# Side-chain replacements in a minibinder against a DjlA domain protein

The target was a bacterial co-chaperone DjlA N-terminal domain-containing protein.

Target sequence: MADWKKVAKAALLSDGRIDTKEVEILKEYIFADGKVDKSELDFLAELKHGSTGSVRAFSELFLEAVKSHMLADGSISDTETKWLRKAIFADQTVDADEIALLKALKAGAKSTSPEFDALYAECVKE

Starting binder: QLKRLSREIRRGKYVFVRRVFPLLKQGKDKEEAIRELRRMRAEIRASNASKRAKRFMERLIDRAIRILEQ

Folding the sequences together gives this model.
């Protein structure tokens, strides 16, 4: 698993970007069974961090993978929120896609932790 | 010219991902993946691709082999 992540990352980022055809391959491997595990989510986060820019299709894949993983059991834990802060909300700016993610997570979860509620309040005003 | 090089590199990347990811994802058969990578390197060397595209793909292949041999 770790070796395949390293090879895949080296290949996918070899020219600094991930295009739509490569996103289709990622979808085959990330959503093959309709579930996204933590290892796959971490891998996508590494790809996001390592690219010089995101094609729209990759951003959509990444956000959908986050939603699928975080909403799988109906609740959003403090642990999952700490991951969100590190992987998505680490910088001081929050873009519209990230705000939409937080709104979708709040709407889709049956329960949210205090850490999530705090993150939401920091990023989604009013 | 840069456009042709970019297309060659991206085609090579796509072929690499298509041939190698299944072997690695299936599991833990590093030896089969390394054999496939060596086969790809031979194919690239023998191909009609530009010198720059060949060099790019060979460096990617060699990097992948080094990762798997660790």
């Amino acid at each position: 698993m770790a070796d395949w992540k390293k090879v895949a990352k080296a290949a996918l980022l070899s020219d600094g970007r991930i295009d739509t055809k490569e996103v289709e391959i990622l979808k085959e491997y990330i959503f093959a069974d309709g579930k996204v595990d933590k290892s796959e989510l971490d891998f996508l986060a590494e790809l996001k961090h390592g690219s010089t820019g995101s094609v729209r299709a990759f951003s959509e894949l990444f956000l959908e993978a986050v939603k699928s993983h975080m909403l799988a059991d109906g609740s959003i834990s403090d642990t999952e929120t700490k991951w969100l802060r590190k992987a998505i909300f680490a910088d001081q700016t929050v873009d519209a896609d990230e705000i939409a993610l937080l709104k979708a997570l709040k709407a889709g979860a049956k329960s949210t932790s205090p850490e999530f509620d705090a993150l939401y309040a920091e990023c989604v005003k009013e | 010219q840069l456009k042709r090089l970019s297309r060659e590199i991206r085609r090579g990347k796509y072929v690499f991902v298509r041939r190698v990811f299944p072997l690695l994802k299936q599991g833990k058969d590093k030896e089969e993946a390394i054999r496939e990578l060596r086969r790809m390197r031979a194919e690239i060397r023998a191909s009609n691709a530009s010198k720059r595209a060949k060099r790019f793909m060979e460096r990617l292949i060699d990097r992948a082999i080094r990762i798997l041999e660790q």

All structures were models, and every gain, loss or tie in binding was computed rather than measured.

## 1. S6->E + K13->Y

With S6->E + K13->Y, predicted binding was far weaker, and the variant could not be placed reliably. In the binder's first helix, S6 had only grazed target R17, but K13 had formed salt bridges with target D15 and E22 and hydrogen bonds to the backbone of target L12 and R17. Tyrosine lacks the charge for those bridges, and glutamate may also have suited this acidic patch poorly.

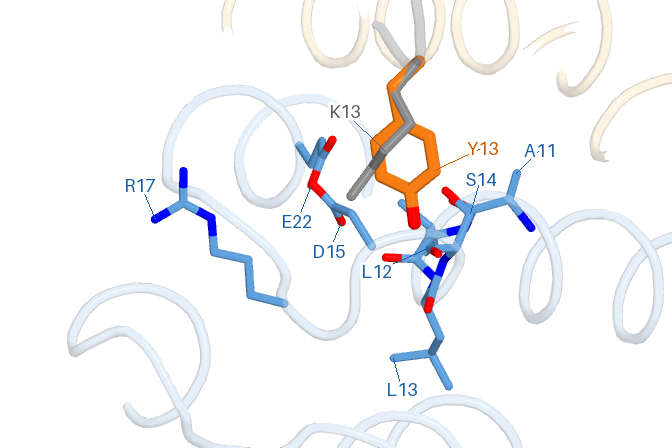
K13->Y laid onto the earlier pose near target D15 and E22, with the old side chain gray, the new one orange and target residues blue. Only one of the repeated predictions is pictured each time, with dashes for its possible hydrogen bonds; the description keeps to bonds found in a majority of the models.

## 2. K13->V + F16->N

The predicted effect of K13->V + F16->N was strongly negative, leaving no dependable pose. Valine removed the charge at binder position 13, while polar asparagine replaced a ring that had covered target V7 and A11. Either loss could have been responsible.

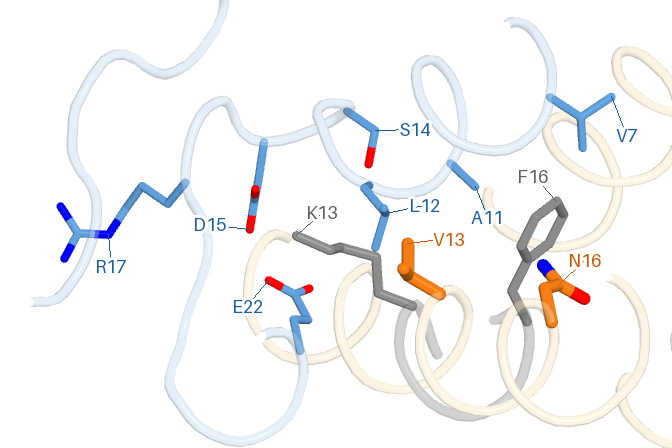
K13->V + F16->N with target V7, A11, D15 and E22.

## 3. L23->M + K25->E

L23->M + K25->E left predicted binding about the same, so the starting binder remained the working design. Neither leucine nor methionine at position 23 touched the target consistently. Binder E25 lay against target W4 and Y29 as lysine had, suggesting that charge mattered little there. Binder P22 lost touch with target Y29.

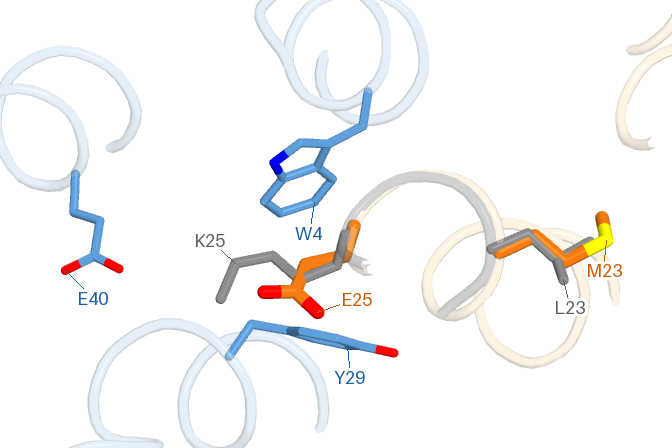
L23->M + K25->E with target W4, Y29 and E40.

## 4. V20->I + L37->F

V20->I + L37->F gave stronger predicted binding and became the working design. In the binder's second helix, F37 reached target V7, which leucine had not steadily touched. Binder I20 brushed target A8 and A11 as well as V7. Binder V17 gained target A11 and binder F21 gained target I25 and L26, although binder F16 and A64 lost V7. The larger side chains probably filled this nonpolar interface better, but their shares could not be separated.

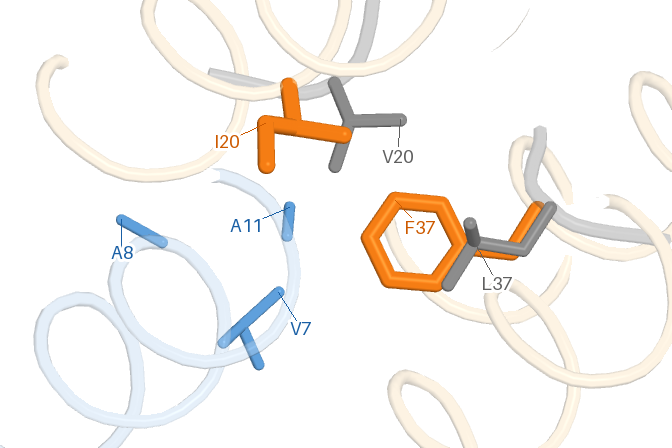
V20->I + L37->F with target V7, A8 and A11.

## 5. F37->T + F56->W

Predicted binding fell sharply with F37->T + F56->W. The short, polar threonine gave up the contact with target V7. In the binder's third helix, W56 kept phenylalanine's contact with target S14 and extended to D15. Losing the ring at 37 was a plausible cause, though the bulkier tryptophan may have contributed.

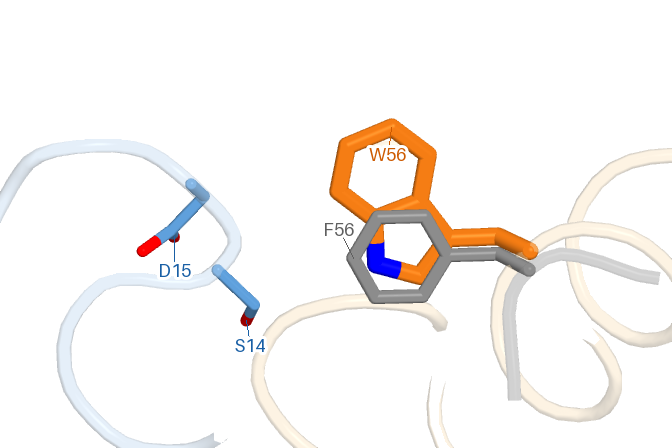
F56->W beside target S14 and D15.

## 6. K13->W + I67->K

For K13->W + I67->K, predicted binding was much weaker. The binder adopted a different pose, with W13 against target V7. Binder position 67 left target K6 and V7, and its new lysine formed salt bridges with target D15, D19 and E22 and a hydrogen bond to the R17 backbone. The acidic patch seemed to recruit another lysine once K13 was gone, at the expense of the original arrangement.

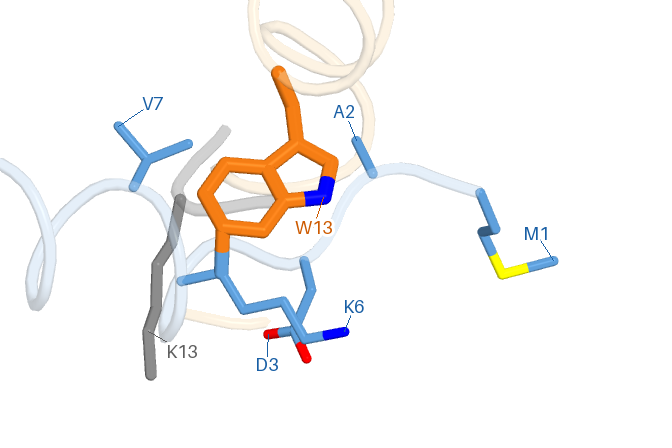
K13->W near target D3, K6 and V7, with the old binder laid onto the new pose.

## 7. K13->L + V17->W

K13->L + V17->W had a large negative predicted effect, and no trustworthy pose emerged. Leucine could not supply the salt bridges of binder K13. Binder V17 had nestled among target A11, L12 and I25, where tryptophan was probably too large.

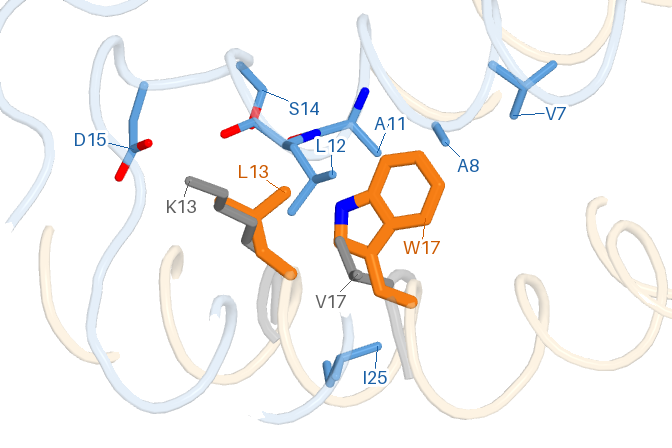
K13->L + V17->W laid onto the earlier pose, with target A11, L12, D15 and I25.

## 8. V17->I + F21->N

After V17->I + F21->N, predicted binding was far weaker and the binder's placement uncertain. Binder F21 had sat among target W4, A8, L12, I25, L26 and Y29. Putting a small amide in such hydrophobic surroundings was the likelier cause, although the slightly larger isoleucine at 17 was not tested alone.

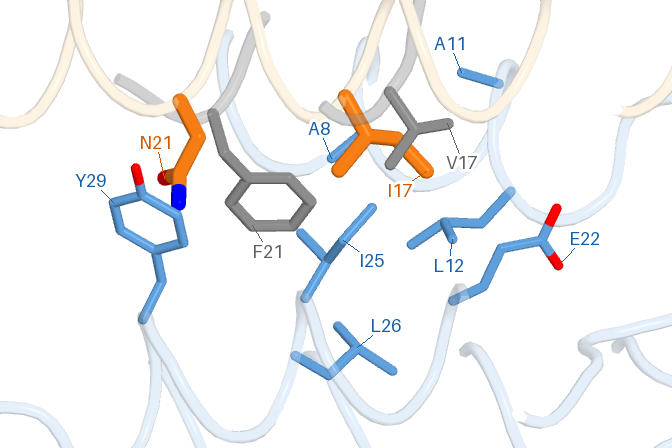
V17->I + F21->N laid onto the earlier pose, with target A8, L12, I25, L26 and Y29.

## 9. L24->I + A33->G

The predicted effect of L24->I + A33->G was positive, and both joined the working design. Binder I24 kept target W4 and exchanged V7 for Y29, while G33, in the second helix, just grazed W4. Binder L23 and F37 also met W4, and the backbone of binder K28 hydrogen-bonded to it. Removing the methyl group at 33 and moving the branch point at 24 may have made room for the indole. This apparently outweighed lost contacts, including those of binder K25 with target W4 and E40.

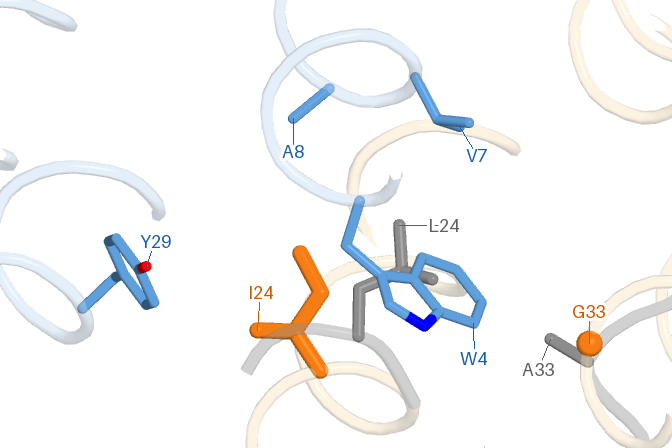
L24->I + A33->G with target W4, V7, A8 and Y29.

## 10. Y14->F + L60->V

Y14->F + L60->V had a neutral predicted effect and was not kept. Binder F14 rested on target K21 and I25 as tyrosine had, suggesting that the hydroxyl was dispensable. In the third helix, the shorter V60 retained target S14 but lost A11. New contacts, from binder R10 to target D15 and binder F21 to target F43, may have compensated.

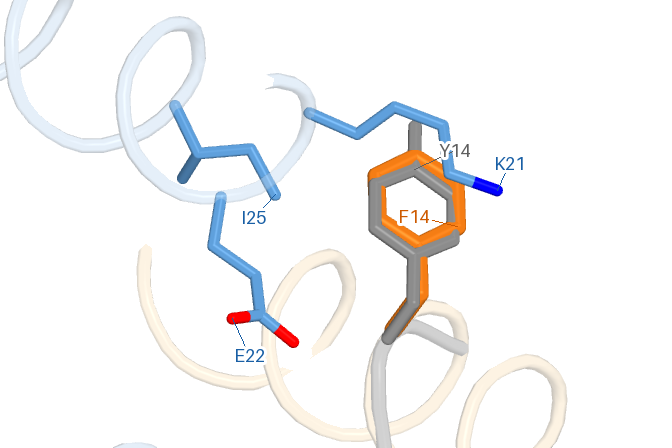
Y14->F beside target K21, E22 and I25.

## 11. K28->R + F37->L

Predicted binding was weaker with K28->R + F37->L. In the loop after the binder's first helix, R28 preserved the hydrogen bond to target W4, which used only its backbone. Binder L37, however, lost phenylalanine's contacts with target W4 and V7. As with threonine, the smaller side chain apparently fell short, and a new salt bridge from binder R18 to target E28 did not make up for it.

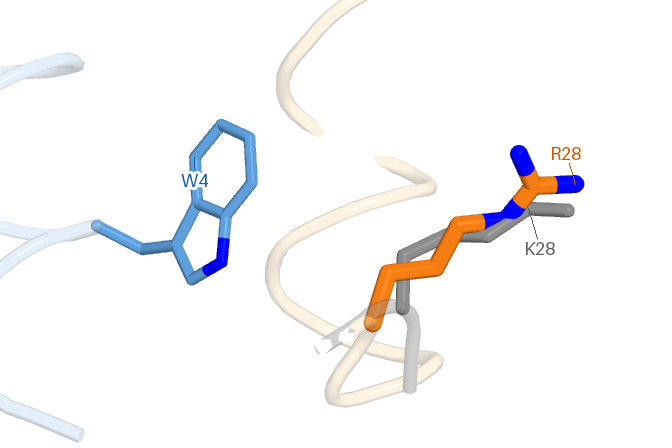
K28->R beside target W4.

## 12. R10->H + Y14->A

R10->H + Y14->A weakened predicted binding greatly. Binder R10 had lain near the like-charged target R17, and histidine instead hydrogen-bonded to target D15. Being mostly neutral, though, it would be less drawn to the acidic patch. Binder A14 still touched target K21 but no longer covered I25. Both the lost charge and the lost ring could have mattered.

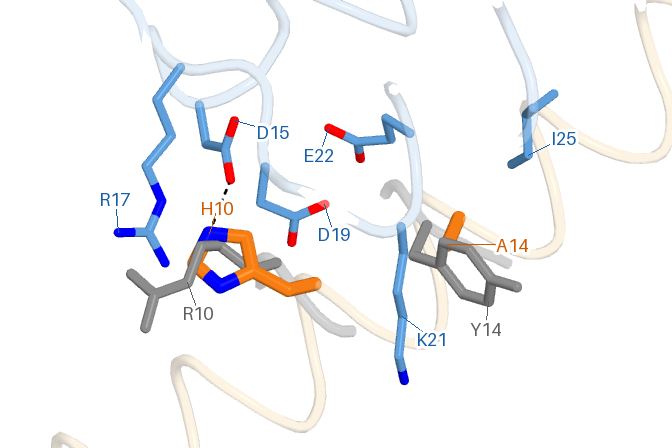
R10->H + Y14->A with target D15, R17, K21 and I25.

## 13. Y14->F + A64->L

Y14->F + A64->L had a negative predicted effect. Binder F14 kept target K21 and I25. In the third helix, L64 added target A11 to alanine's contact with V7, but binder F16 and L60 lost A11, and binder I20 lost target A8. Since F14 had been tolerated in variant 10, crowding by the leucine was the likelier explanation.

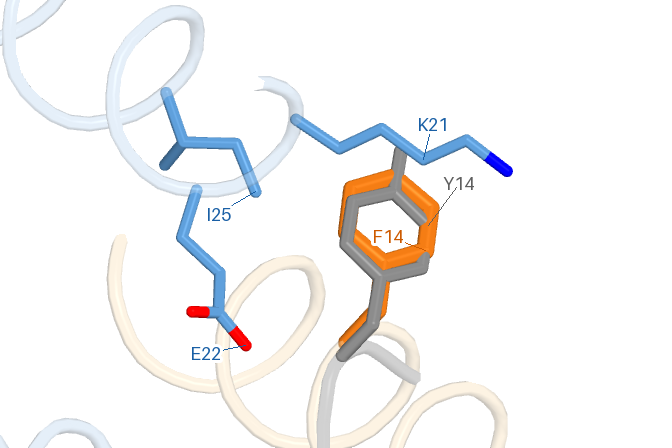
Y14->F with target K21, E22 and I25.

## 14. Y14->F + F37->W

With Y14->F + F37->W, predicted binding dropped steeply and the model settled on no reliable pose. Given the earlier tolerance of F14, suspicion fell on binder W37. The space beside target W4 and V7 that held phenylalanine may have been too tight for a double ring.

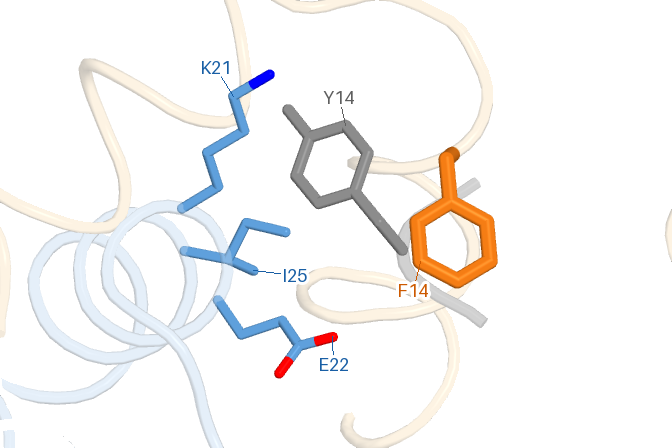
Y14->F laid onto the earlier pose, near target K21, E22 and I25.

## 15. Y14->L + V17->M

The predicted effect of Y14->L + V17->M was large and negative. Binder L14 retained target K21, and binder M17 retained target A11 and L12, but both lost target I25. Hydrophobicity alone seemed insufficient: a flat ring and a compact branched side chain had apparently fitted around I25 better.

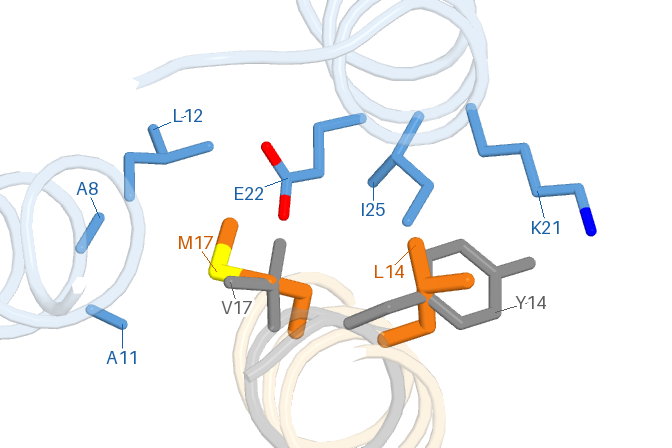
Y14->L + V17->M with target A11, L12, K21 and I25.

## 16. Y14->F + I24->T

Y14->F + I24->T made predicted binding much weaker. The pose changed, leaving binder F14 only skimming target K6 and binder T24 without a lasting contact. Threonine is branched like isoleucine but smaller and polar, so it probably could not maintain the nonpolar contact with target W4 and Y29.

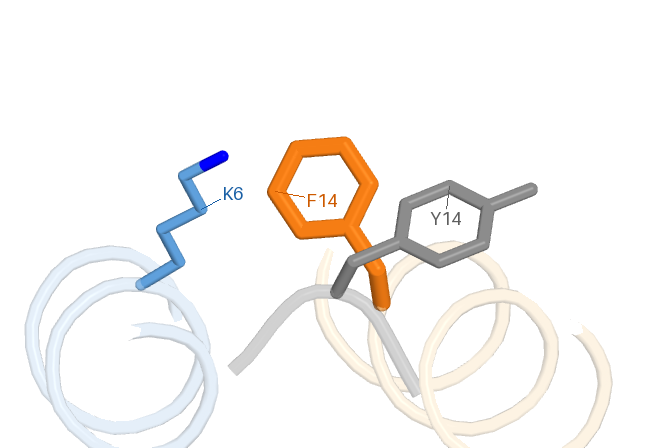
Y14->F near target K6, with the old binder laid onto the new pose.

## 17. L23->M + D29->S

Predicted binding was stronger with L23->M + D29->S, and this variant became the working design. Binder M23 lay against target W4 as leucine had, and S29, in the binder's loop, brushed W4 as lightly as aspartate had. Binder F21 gained target F43, but it had also done so in variants that brought no improvement. The contacts did not explain the gain.

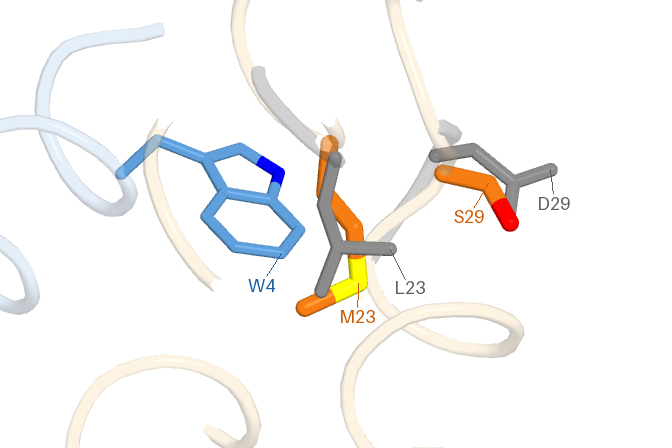
L23->M + D29->S beside target W4.

## 18. Q1->P + K28->Y

Q1->P + K28->Y left predicted binding essentially unchanged, and neither was carried forward. The binder's first residue made no regular target contact in either form. Binder Y28 kept the backbone hydrogen bond to target W4 and laid its ring against that residue, while binder I20 lost touch with it. The gain and loss may have cancelled.

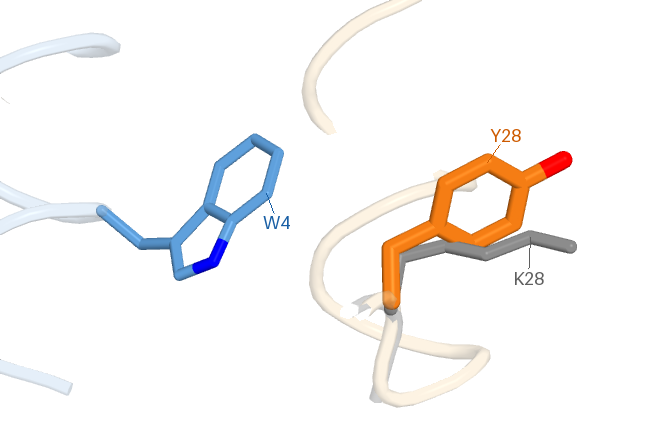
K28->Y beside target W4.

## 19. Y14->F + A64->P

For Y14->F + A64->P, the predicted effect was negative. Binder F14 kept target K21 and I25, and binder P64 still touched target V7. Farther away, binder R10 lost its contact with target R17 and its salt bridge with target D19. Proline lacks the backbone NH that a helix needs, so it may have strained the third helix and shifted the interface.

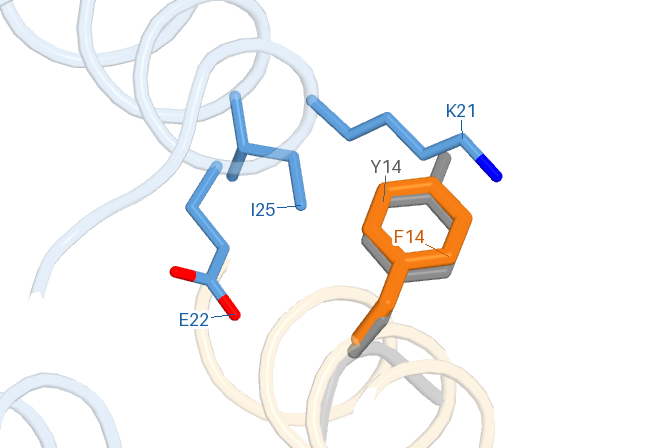
Y14->F next to target K21, E22 and I25.

## What this target wants from a binder

Variant 17 was the best design overall, carrying V20->I + L23->M + L24->I + D29->S + A33->G + L37->F. Its predicted binding was far stronger than the starting binder's, and its interface was modelled with confidence.

Final binder: QLKRLSREIRRGKYVFVRRIFPMIKQGKSKEEGIREFRRMRAEIRASNASKRAKRFMERLIDRAIRILEQ

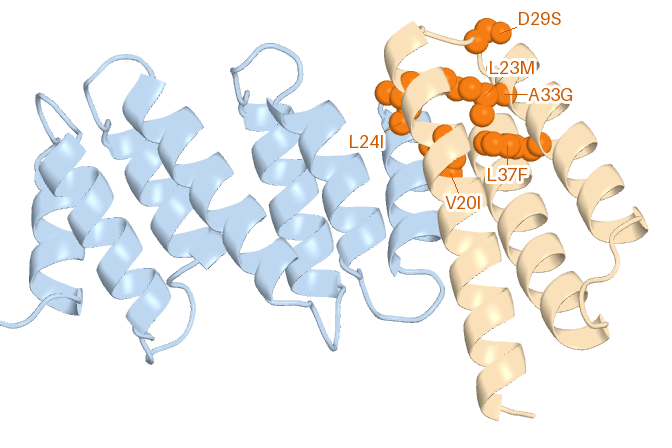
The final complex, with the target pale blue, the binder pale orange and side chains that differ from the start as orange spheres.

Replacements always came in pairs, so preferences at single positions were inferences. The predictions favored positive charge facing target D15, D19 and E22, supplied by binder R10 and K13. Every variant that replaced either fared far worse.

Along the target's nonpolar face, they favored closely fitted hydrophobic side chains. Binder F21 lay among target A8, L12, I25, L26, Y29 and F43, with F16 over target A11. An aromatic ring at binder position 14 and compact valine at 17 enclosed target I25. Around target W4 and V7, the preferred binder combination was I20, M23, I24 and F37, with tiny G33 nearby and a backbone hydrogen bond from position 28, whose side chain seemed free to vary.

The predictions argued against polar side chains at binder positions 16, 21 and 24, against tryptophan or methionine at 17, and against leucine or proline in place of A64. At 37 they favored phenylalanine over both smaller and larger side chains.